User: The target is a DUF1488 domain-containing protein: MNNEYRGMSVSAIKELVKNTDKNIVAIAKPYCGSFLQGQGYILNIVDGDQVFIVASYRSNMKLYKRADALLNDAHDMGLTSVRFDFEPNEN

The starting antibody Fv, numbered sequentially along each chain, is: VH: QVQLVQSGAEVRKPGASVKVSCKASGDDFTNVIISWVRQAPGQGLEWMGSILPDEGKTAYAQKFQGRVTITADESTSTAYMELSSLRSEDTAIYYCARQSDLDGSDASWGKGTLVTVSS VL: DIQMTQSPSTLSASIGDRVTITCRASEGVSNWLAWYQQKPGKAPKLLIYKATNLESGAPSRFSGSGSGTDFTLTISSLQPDDFATYYCQQQLKAPVTFGGGTKLEIK

Computed backbone of the complex, before any changes:
């Protein structure tokens, strides 16, 4: 397991959002996969000083190939906004 | 745990084609990469190509120069590798393997399919 | 193409030894490196993914280290079950390439 994050299912995040929505920040970040996968987004859920990543049934980290799929899950979780953090341009 | 069941051993003459199947039992082809790797007798592992079944996206080793075609049928959870214009040096065990398309974890390998090319 | 150079090609060691196997990529592969174990007559088995992560079910005596071009597989205390050939594999860029293998022989 990567010590940087803890995976959390959509249903578990839905429950978290119900109970602590004032402290929840949702951040979508780009993710570059291996030789064939290509690019997508991962969704970080920040609850105070804890950071969780949206997980799927088969993985500790759900990779969203399309932004609309990410937004649908965010709506399902009860989130009212999502911030997309793009990598800055390199000099 | 996903089990990969490969089709049985094949014998072919030079110039023929062979198509090997790889069926996942237990579940789906979502969020995985399926790869075909061969191993000639007494030799190391050689990647032939891979597919993302979700997208139908493929990549192939240039060494095979369009002789290899990899496909997947999500409805049957079966991947296929077809190798054409067979040569004697294509005699090898052909493995299918699956892994997470995200981080390469959760790998499963088939038991291999021996393909023998002899004149 | 990214060439993966494994060393040594053959290694003899005693039960209980700490064993290291190295893998060098001809260009950077970030952490997209896997280690496999293969026993005679069997398919390869994943031990380490993304350079340092132990695959579920793999023995904890195995560990991976490195990033970029230089990678190491370590067996902390060699066991009889560890007799096998080990392969590294980069997964950053197609064509996906394997090292030549290291045959581990236990005395």
């Amino acid at each position: 397991m990567n010590n940087e994050y803890r995976g959390m299912s959509v249903s578990a995040i839905k429950e978290l959002v119900k109970n602590t929505d004032k402290n929840i920040v949702a951040i979508a970040k780009p993710y570059c996969g291996s030789f064939l996968q290509g690019q997508g987004y991962i969704l970080n859920i920040v609850d105070g000083d804890q950071v969780f990543i949206v997980a799927s049934y088969r993985s500790n980290m759900k990779l969203y190939k399309r932004a609309d799929a990410l937004l649908n899950d965010a709506h399902d979780m009860g989130l009212t906004s999502v911030r997309f953090d793009f990598e800055p341009n390199e000099n | 745990q996903v089990q990969l069941v490969q089709s049985g051993a094949e014998v072919r003459k030079p110039g023929a084609s062979v198509k090997v199947s790889c069926k996942a039992s237990g579940d789906d082809f979502t969020n995985v990469i399926i790869s075909w790797v061969r191993q000639a007798p007494g030799q190391g592992l050689e990647w032939m190509g891979s597919i993302l079944p979700d997208e139908g996206k493929t990549a192939y080793a240039q060494k095979f120069q369009g002789r290899v075609t990899i496909t997947a049928d999500e409805s049957t959870s079966t991947a296929y590798m077809e190798l054409s214009s067979l040569r004697s040096e294509d005699t090898a065990i052909y493995y299918c393997a699956r892994q997470s398309d995200l981080d390469g974890s959760d790998a499963s390998w088939g038991k291999g399919t021996l393909v023998t090319v002899s004149s | 193409d990214i060439q993966m150079t494994q060393s040594p090609s053959t290694l003899s060691a005693s039960i209980g030894d700490r064993v290291t196997i190295t893998c060098r990529a001809s260009e950077g592969v970030s952490n997209w490196l896997a280690w496999y174990q293969q026993k005679p007559g069997k398919a390869p088995k994943l031990l380490i993914y993304k350079a340092t992560n132990l695959e579920s079910g793999a023995p904890s005596r195995f560990s991976g280290s490195g990033s970029g071009t230089d990678f190491t597989l370590t067996i902390s205390s060699l066991q009889p079950d560890d007799f096998a050939t080990y392969y590294c594999q980069q997964q950053l860029k197609a064509p996906v390439t394997f090292g030549g293998g290291t045959k581990l022989e236990i005395k």

Advisor: Every structure and effect described here comes from a computed prediction of the interface, not from measurement.

User: What happens with light-chain Tyr49→Arg and Asn53→Thr?

Advisor: The starting design has no reliable placement on the target, so neither framework Tyr49 nor CDR-L2 Asn53 has assignable contacts. The predicted effect is neutral. The placement stays uncertain, and the starting design remains the baseline.

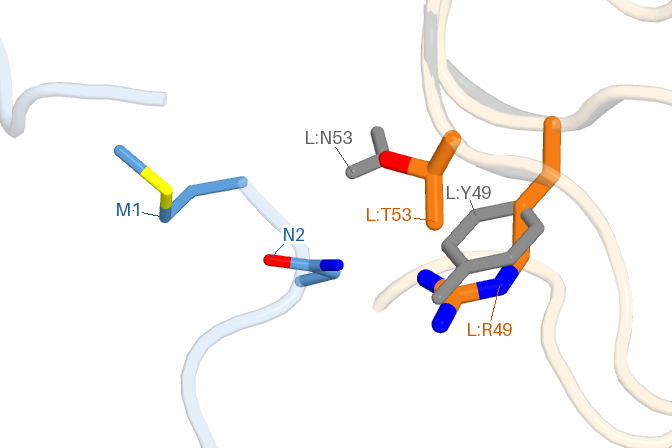
Light-chain Tyr49→Arg and Asn53→Thr are shown with target Met1 and Asn2, with old side chains in gray, new ones in orange and target residues in blue. Each close-up shows one of several predicted models, with close polar atoms joined by dashes; the text counts only contacts that most of the models share.

User: What about heavy-chain Leu52→Tyr?

Advisor: Leu52, in CDR-H2, likewise has no dependable contacts. This replacement is strongly favored by the calculation and becomes the baseline. Tyr52 hydrogen-bonds to the backbone of target Phe35 and rests against target Gly38. Its ring can lie close to a glycine while its hydroxyl makes a bond that leucine cannot, which probably helps settle the antibody on this site.

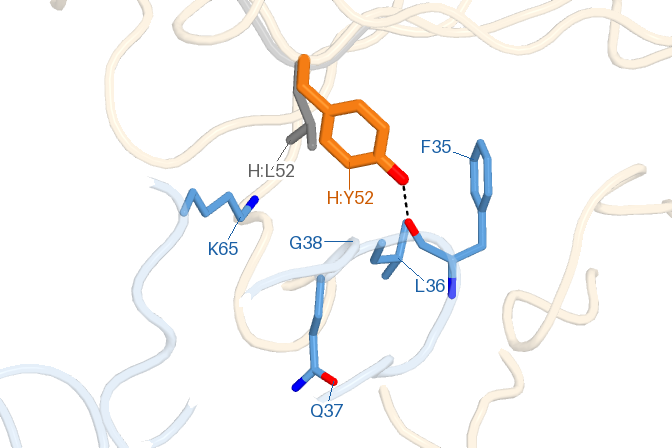
Heavy-chain Leu52→Tyr is shown with target Phe35, Leu36, Gln37, Gly38 and Lys65.

User: How does heavy-chain Asn31→Glu fare?

Advisor: Asn31, in CDR-H1, lies against target Arg58. The predicted effect is negative. Glu31 hydrogen-bonds to target Ser56, but heavy-chain Ser100 and Asp101 lose their bonds to target Arg58, and heavy-chain Glu55 loses its salt bridge to target Lys65. In this setting, the losses seem to outweigh the gain.

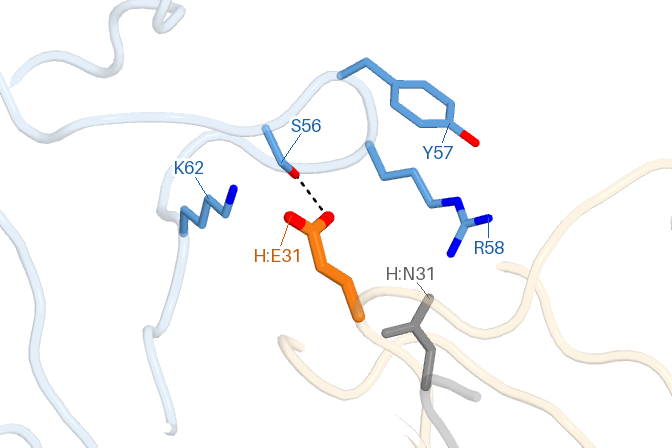
Heavy-chain Asn31→Glu appears beside target Ser56, Tyr57, Arg58 and Lys62.

User: And heavy-chain Asn31→Glu together with light-chain Leu92→His?

Advisor: Asn31 touches target Arg58, while Leu92, in CDR-L3, contacts target Ser34 and shares a backbone hydrogen bond with target Phe35. The pair is disfavored. His92 keeps the backbone bond without the packing, and Glu31 only grazes target Arg58 and Lys62. Other heavy-chain contacts with target Leu36, Arg58 and Lys65 also disappear. Since Glu31 is unfavorable alone, the histidine's share is unclear.

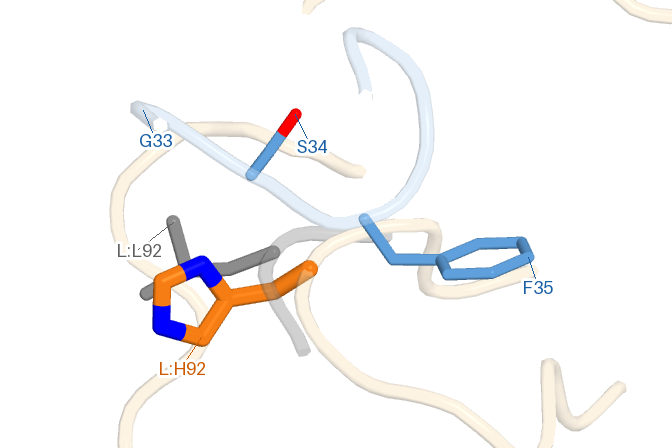
Light-chain Leu92→His is drawn with target Gly33, Ser34 and Phe35.

User: What do heavy-chain Tyr52→Leu and light-chain Gln91→Asn do?

Advisor: Tyr52 contacts target Phe35 and Gly38. Gln91, in CDR-L3, pairs its backbone with that of target Phe35 and leans on target Leu36. The predicted effect is strongly negative. The antibody shifts, Leu52 meets target Leu36, Asn91 hardly reaches target Phe35, and the CDR-H3 bonds to target Arg58 break. Given the second step, losing tyrosine probably explains much of this, though the shorter Asn91 may contribute.

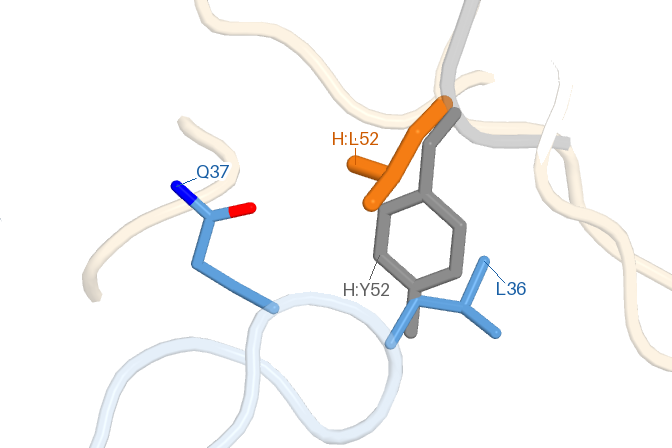
Heavy-chain Tyr52→Leu is shown near target Leu36 and Gln37.

User: What about heavy-chain Ile33→Met with light-chain Trp32→Gln?

Advisor: Ile33, in CDR-H1, packs against target Phe35 and Leu36, and Trp32, in CDR-L1, covers target Ser34, Leu36 and Gln37. The calculation strongly disfavors this step. The antibody no longer has a reliable placement. A flexible methionine and a smaller, polar glutamine may support this hydrophobic patch poorly, but their effects cannot be separated.

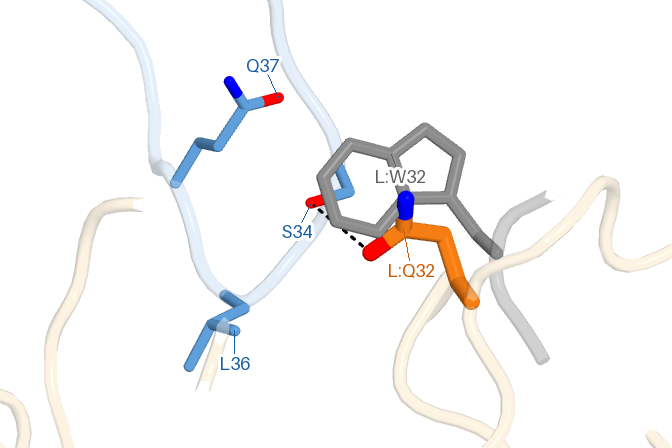
Light-chain Trp32→Gln appears with target Ser34, Leu36 and Gln37.

User: What does heavy-chain Asp28→Thr do?

Advisor: Asp28, in CDR-H1, has no consistent contact with the target in this baseline. The prediction is essentially unchanged, so the replacement is not kept. Thr28 finds no partner either, which likely explains the indifference.

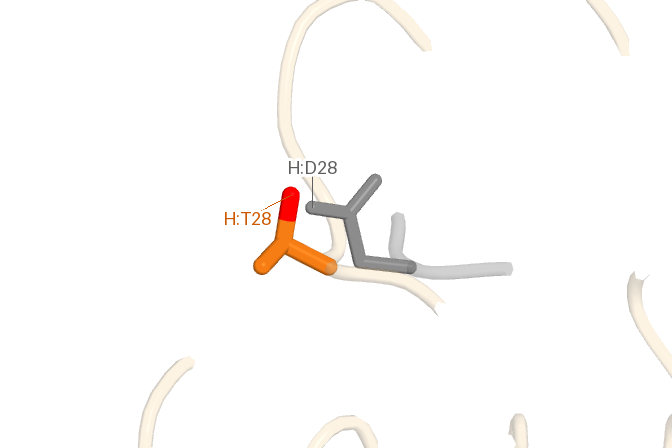
Heavy-chain Asp28→Thr is shown, with no target residue near enough to draw.

User: And light-chain Glu55→Gln?

Advisor: This CDR-L2 glutamate makes no lasting contact with the target. The predicted effect is neutral, and the baseline stands. Glutamine makes none either, so the charge here appears to matter little in this setting.

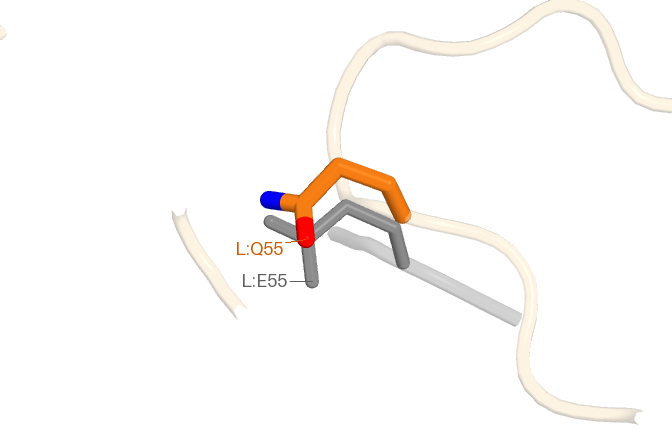
Light-chain Glu55→Gln is shown, with no target residue within drawing range.

User: How does light-chain Leu92→Trp fare?

Advisor: Leu92 touches target Ser34 and bonds through its backbone to target Phe35. The replacement is strongly disfavored. Trp92 retains both interactions, yet heavy-chain Asn31 and Asp101 lose hold of target Arg58. The local contacts do not explain so large an effect, although the bulky ring might disturb the fit farther away.

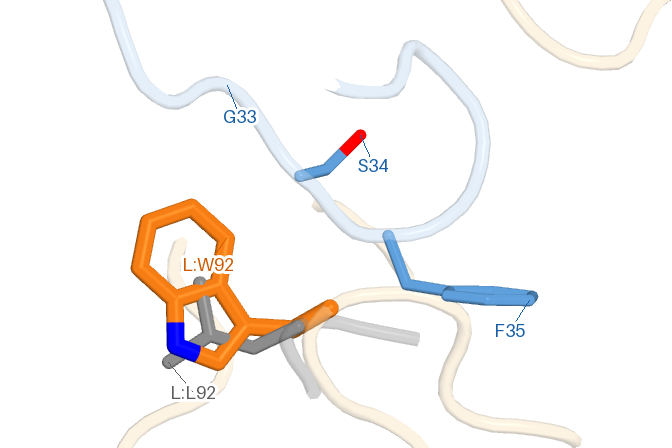
Light-chain Leu92→Trp is drawn beside target Gly33, Ser34 and Phe35.

User: What happens with heavy-chain Asn31→Glu and Glu55→Asn?

Advisor: Asn31 rests on target Arg58, and Glu55, in CDR-H2, packs and forms a salt bridge with target Lys65. The predicted effect is positive, and both replacements enter the baseline. Glu31 touches target Arg58 and hydrogen-bonds to target Ser56. Asn55 lies along target Lys65 and bonds to its backbone, and heavy-chain Tyr52 now reaches that lysine too. Target Arg58 trades its CDR-H3 contacts for salt bridges with heavy-chain Asp27 and Asp28. Because Glu31 alone is disfavored, either Asn55 supplies the benefit or the two cooperate.

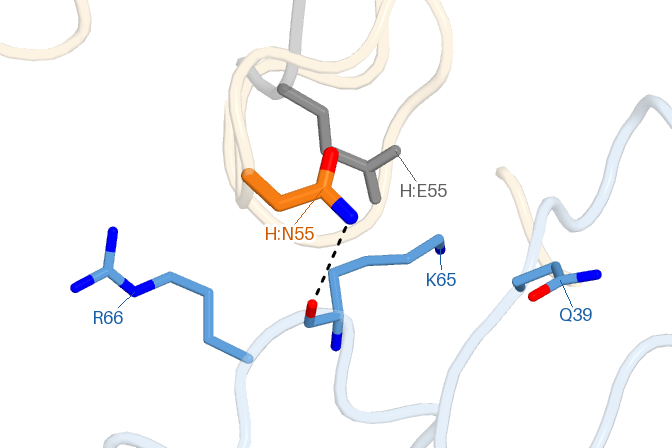
Heavy-chain Glu55→Asn appears with target Gln39, Lys65 and Arg66.

User: What about heavy-chain Ser50→Ile and Leu102→Phe?

Advisor: Ser50, in CDR-H2, touches target Phe35. Leu102, in CDR-H3, contacts target Met61 and bonds through its backbone to target Gln37. The calculation shows no clear preference, so the baseline stays. The new residues preserve those contacts and Phe102 adds target Ser59, but heavy-chain Ile33 leaves target Phe35 and heavy-chain Tyr52 leaves target Lys65. The extra bulk seems merely to redistribute the packing.

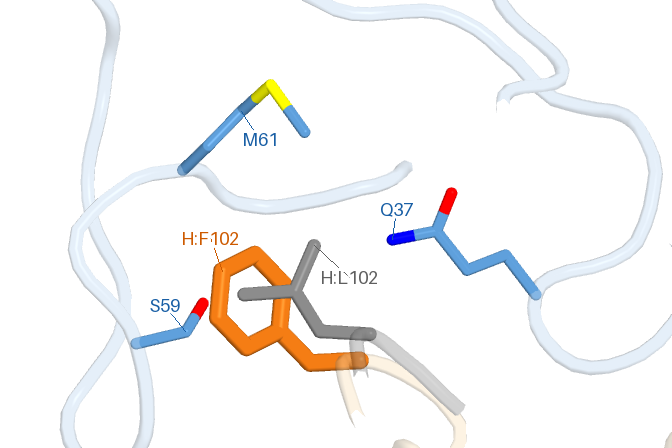
Heavy-chain Leu102→Phe is shown with target Gln37, Ser59 and Met61.

User: And heavy-chain Leu102→Ile?

Advisor: Leu102 again starts against target Gln37 and Met61. The predicted effect is neutral, and leucine stays. Ile102 keeps the bond to target Gln37 while its packing moves to target Arg58 and Ser59. That bond uses the antibody's backbone, which may be why several hydrophobic side chains serve about equally well.

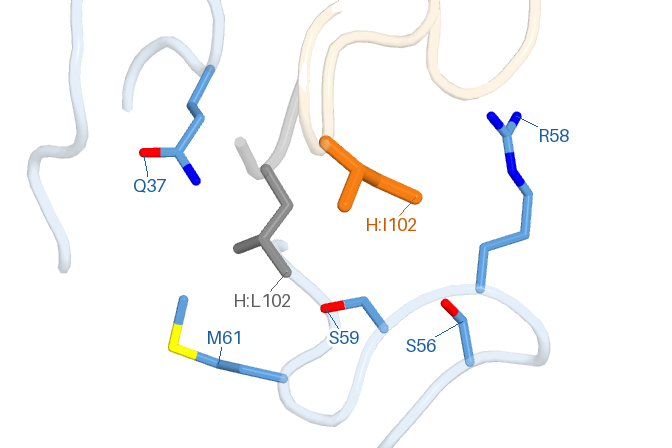
Heavy-chain Leu102→Ile is drawn among target Gln37, Ser56, Arg58, Ser59 and Met61.

User: What do heavy-chain Asp28→Phe and light-chain Val96→Tyr do?

Advisor: Asp28 now forms a salt bridge with target Arg58, and Val96, in CDR-L3, sits against target Phe35. This step is strongly disfavored by the calculation. Phe28 only brushes target Tyr57 and Arg58, while Tyr96 packs against target Leu36 and bonds to its backbone. The antibody shifts, separating target Phe35 from heavy-chain Trp47, Ser50 and Ala59. Tyrosine plausibly crowds the pocket for that ring, though the lost salt bridge may also matter.

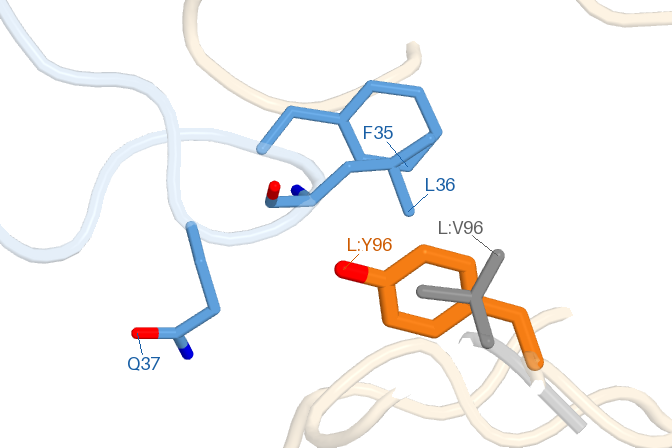
Light-chain Val96→Tyr appears beside target Phe35, Leu36 and Gln37.

User: How does light-chain Trp32→Lys fare?

Advisor: Trp32 spans target Ser34, Leu36 and Gln37. A large negative effect is predicted. Lys32 makes only glancing contact with target Cys32, Gly33 and Ser34, and the antibody moves, again drawing heavy-chain Trp47, Ser50 and Ala59 away from target Phe35. A thin, charged side chain apparently cannot stand in for the broad aromatic surface, which is also consistent with the earlier step containing glutamine here.

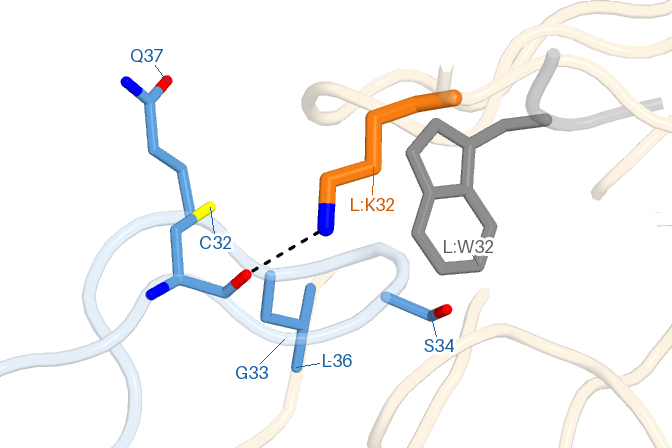
Light-chain Trp32→Lys is shown with target Cys32, Gly33, Ser34, Leu36 and Gln37.

User: What about heavy-chain Glu31→Asn with Ser50→Val?

Advisor: Glu31 contacts target Ser56 and Arg58, and Ser50 touches target Phe35. The calculation disfavors the pair. Val50 keeps its contact, and Asn31 hydrogen-bonds to target Arg58, which switches from heavy-chain Asp27 and Asp28 back to Ser100 and Asp101. Heavy-chain Tyr52 also loses target Lys65. This hints that Glu31 is useful alongside heavy-chain Asn55, but the valine could be responsible instead.

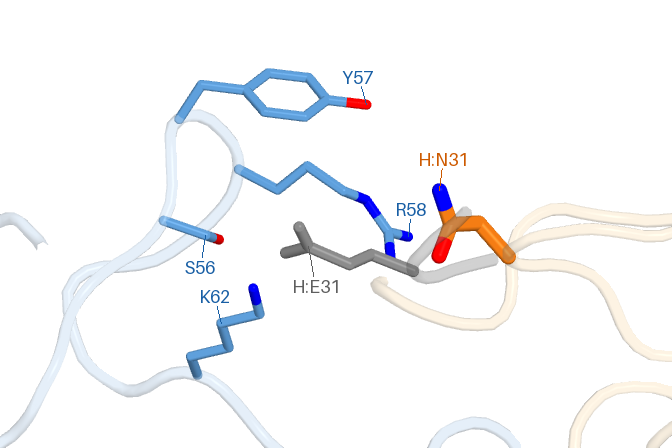
Heavy-chain Glu31→Asn is drawn with target Ser56, Tyr57, Arg58 and Lys62.

User: What happens with heavy-chain Asp101→Glu?

Advisor: Asp101, in CDR-H3, forms a salt bridge with target Lys65. The predicted effect is negative. Glu101 keeps the bridge and adds a backbone hydrogen bond with target Gln37, while heavy-chain Tyr52 loses contact with the lysine. The longer acid may reposition that lysine, but the contacts offer no clear explanation.

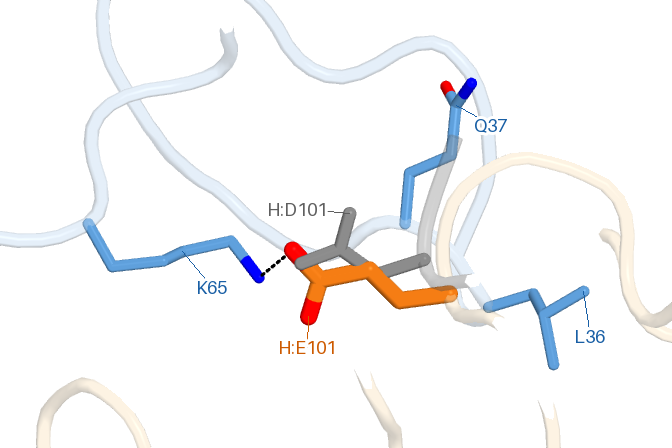
Heavy-chain Asp101→Glu appears near target Leu36, Gln37 and Lys65.

User: And heavy-chain Asp28→Thr together with light-chain Glu55→Gln?

Advisor: Asp28 is salt-bridged to target Arg58, while light-chain Glu55 has no regular partner on the target. The pair is favored by the calculation and becomes the baseline. Neither new residue makes a stable target contact, but target Arg58 leaves heavy-chain Asp27 as well, forming salt bridges with heavy-chain Glu31 and Asp101 and packing against heavy-chain Leu102. Glu31 releases target Ser56, and heavy-chain Tyr52 releases target Lys65. Each replacement is neutral alone on the earlier baseline. Removing a competing acid may now steer the arginine toward better partners, though neither replacement can be credited separately.

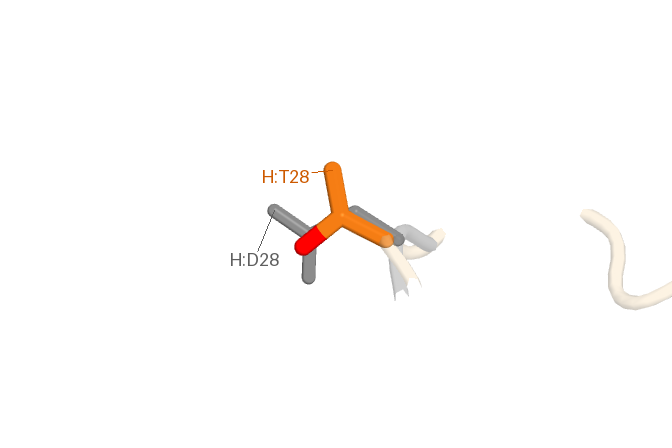
Heavy-chain Asp28→Thr is shown with the old antibody laid onto the new pose and no target residue close enough to draw.

User: What does heavy-chain Ile33→Phe do?

Advisor: Ile33 lies against target Phe35 and Leu36. The predicted effect is strongly negative. Phe33 meets target Ser34 and Phe35 as the antibody shifts, heavy-chain Trp47 loses target Phe35, and heavy-chain Glu31 loses target Arg58. The ring is probably too bulky for the space that isoleucine fills.

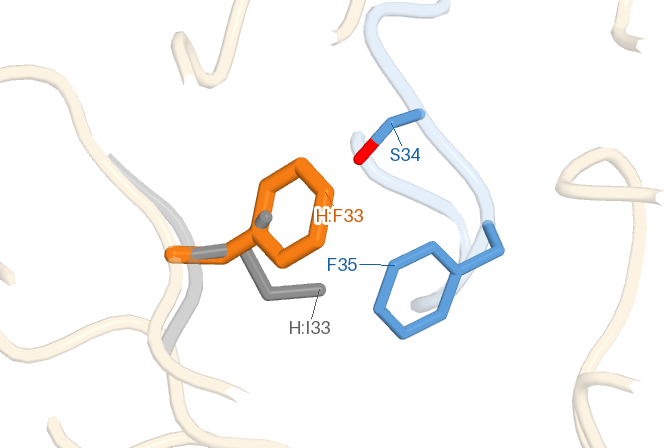
Heavy-chain Ile33→Phe is drawn beside target Ser34 and Phe35.

User: Which design comes out best overall?

Advisor: It carries heavy-chain Asp28→Thr, Asn31→Glu, Leu52→Tyr and Glu55→Asn, plus light-chain Glu55→Gln. The calculation strongly favors it over the start and predicts its interface with confidence.

Its sequence is: VH: QVQLVQSGAEVRKPGASVKVSCKASGDTFTEVIISWVRQAPGQGLEWMGSIYPDNGKTAYAQKFQGRVTITADESTSTAYMELSSLRSEDTAIYYCARQSDLDGSDASWGKGTLVTVSS VL: DIQMTQSPSTLSASIGDRVTITCRASEGVSNWLAWYQQKPGKAPKLLIYKATNLQSGAPSRFSGSGSGTDFTLTISSLQPDDFATYYCQQQLKAPVTFGGGTKLEIK

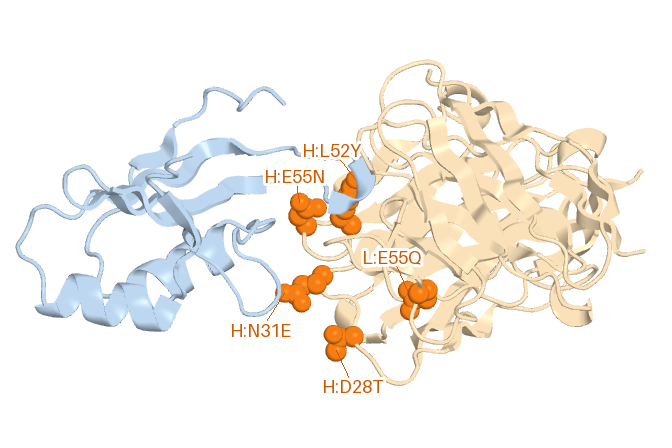
The whole final complex is shown with the target in pale blue, the antibody in pale orange and side chains that differ from the start as orange spheres.

User: What does this target want from a binder?

Advisor: The predictions favor a snug, largely hydrophobic fit around target Phe35 and Leu36. Heavy-chain Ile33, Trp47, Ser50, Tyr52 and Ala59 join light-chain Ala94 and Val96 around the phenylalanine, while heavy-chain Ile33 and Gln99 and light-chain Trp32 and Gln91 meet the leucine. The clearest preferences are for a hydrogen-bonding aromatic at heavy-chain 52, a broad aromatic at light-chain 32, and medium-sized aliphatic side chains at heavy-chain 33 and light-chain 92. Backbone hydrogen bonds from light-chain 91 and 92 and heavy-chain 102 line this patch, and the last position accepts several hydrophobic residues.

Beside the patch, the predictions favor well-placed polar partners for target Arg58 and Lys65: heavy-chain Ser100, a short acid at heavy-chain 101, and heavy-chain Glu31 in company with Asn55. More negative charge is not automatically better. They argue against large rings at heavy-chain 33, light-chain 92 and probably light-chain 96, and against exchanging light-chain Trp32 for a slender polar or charged side chain.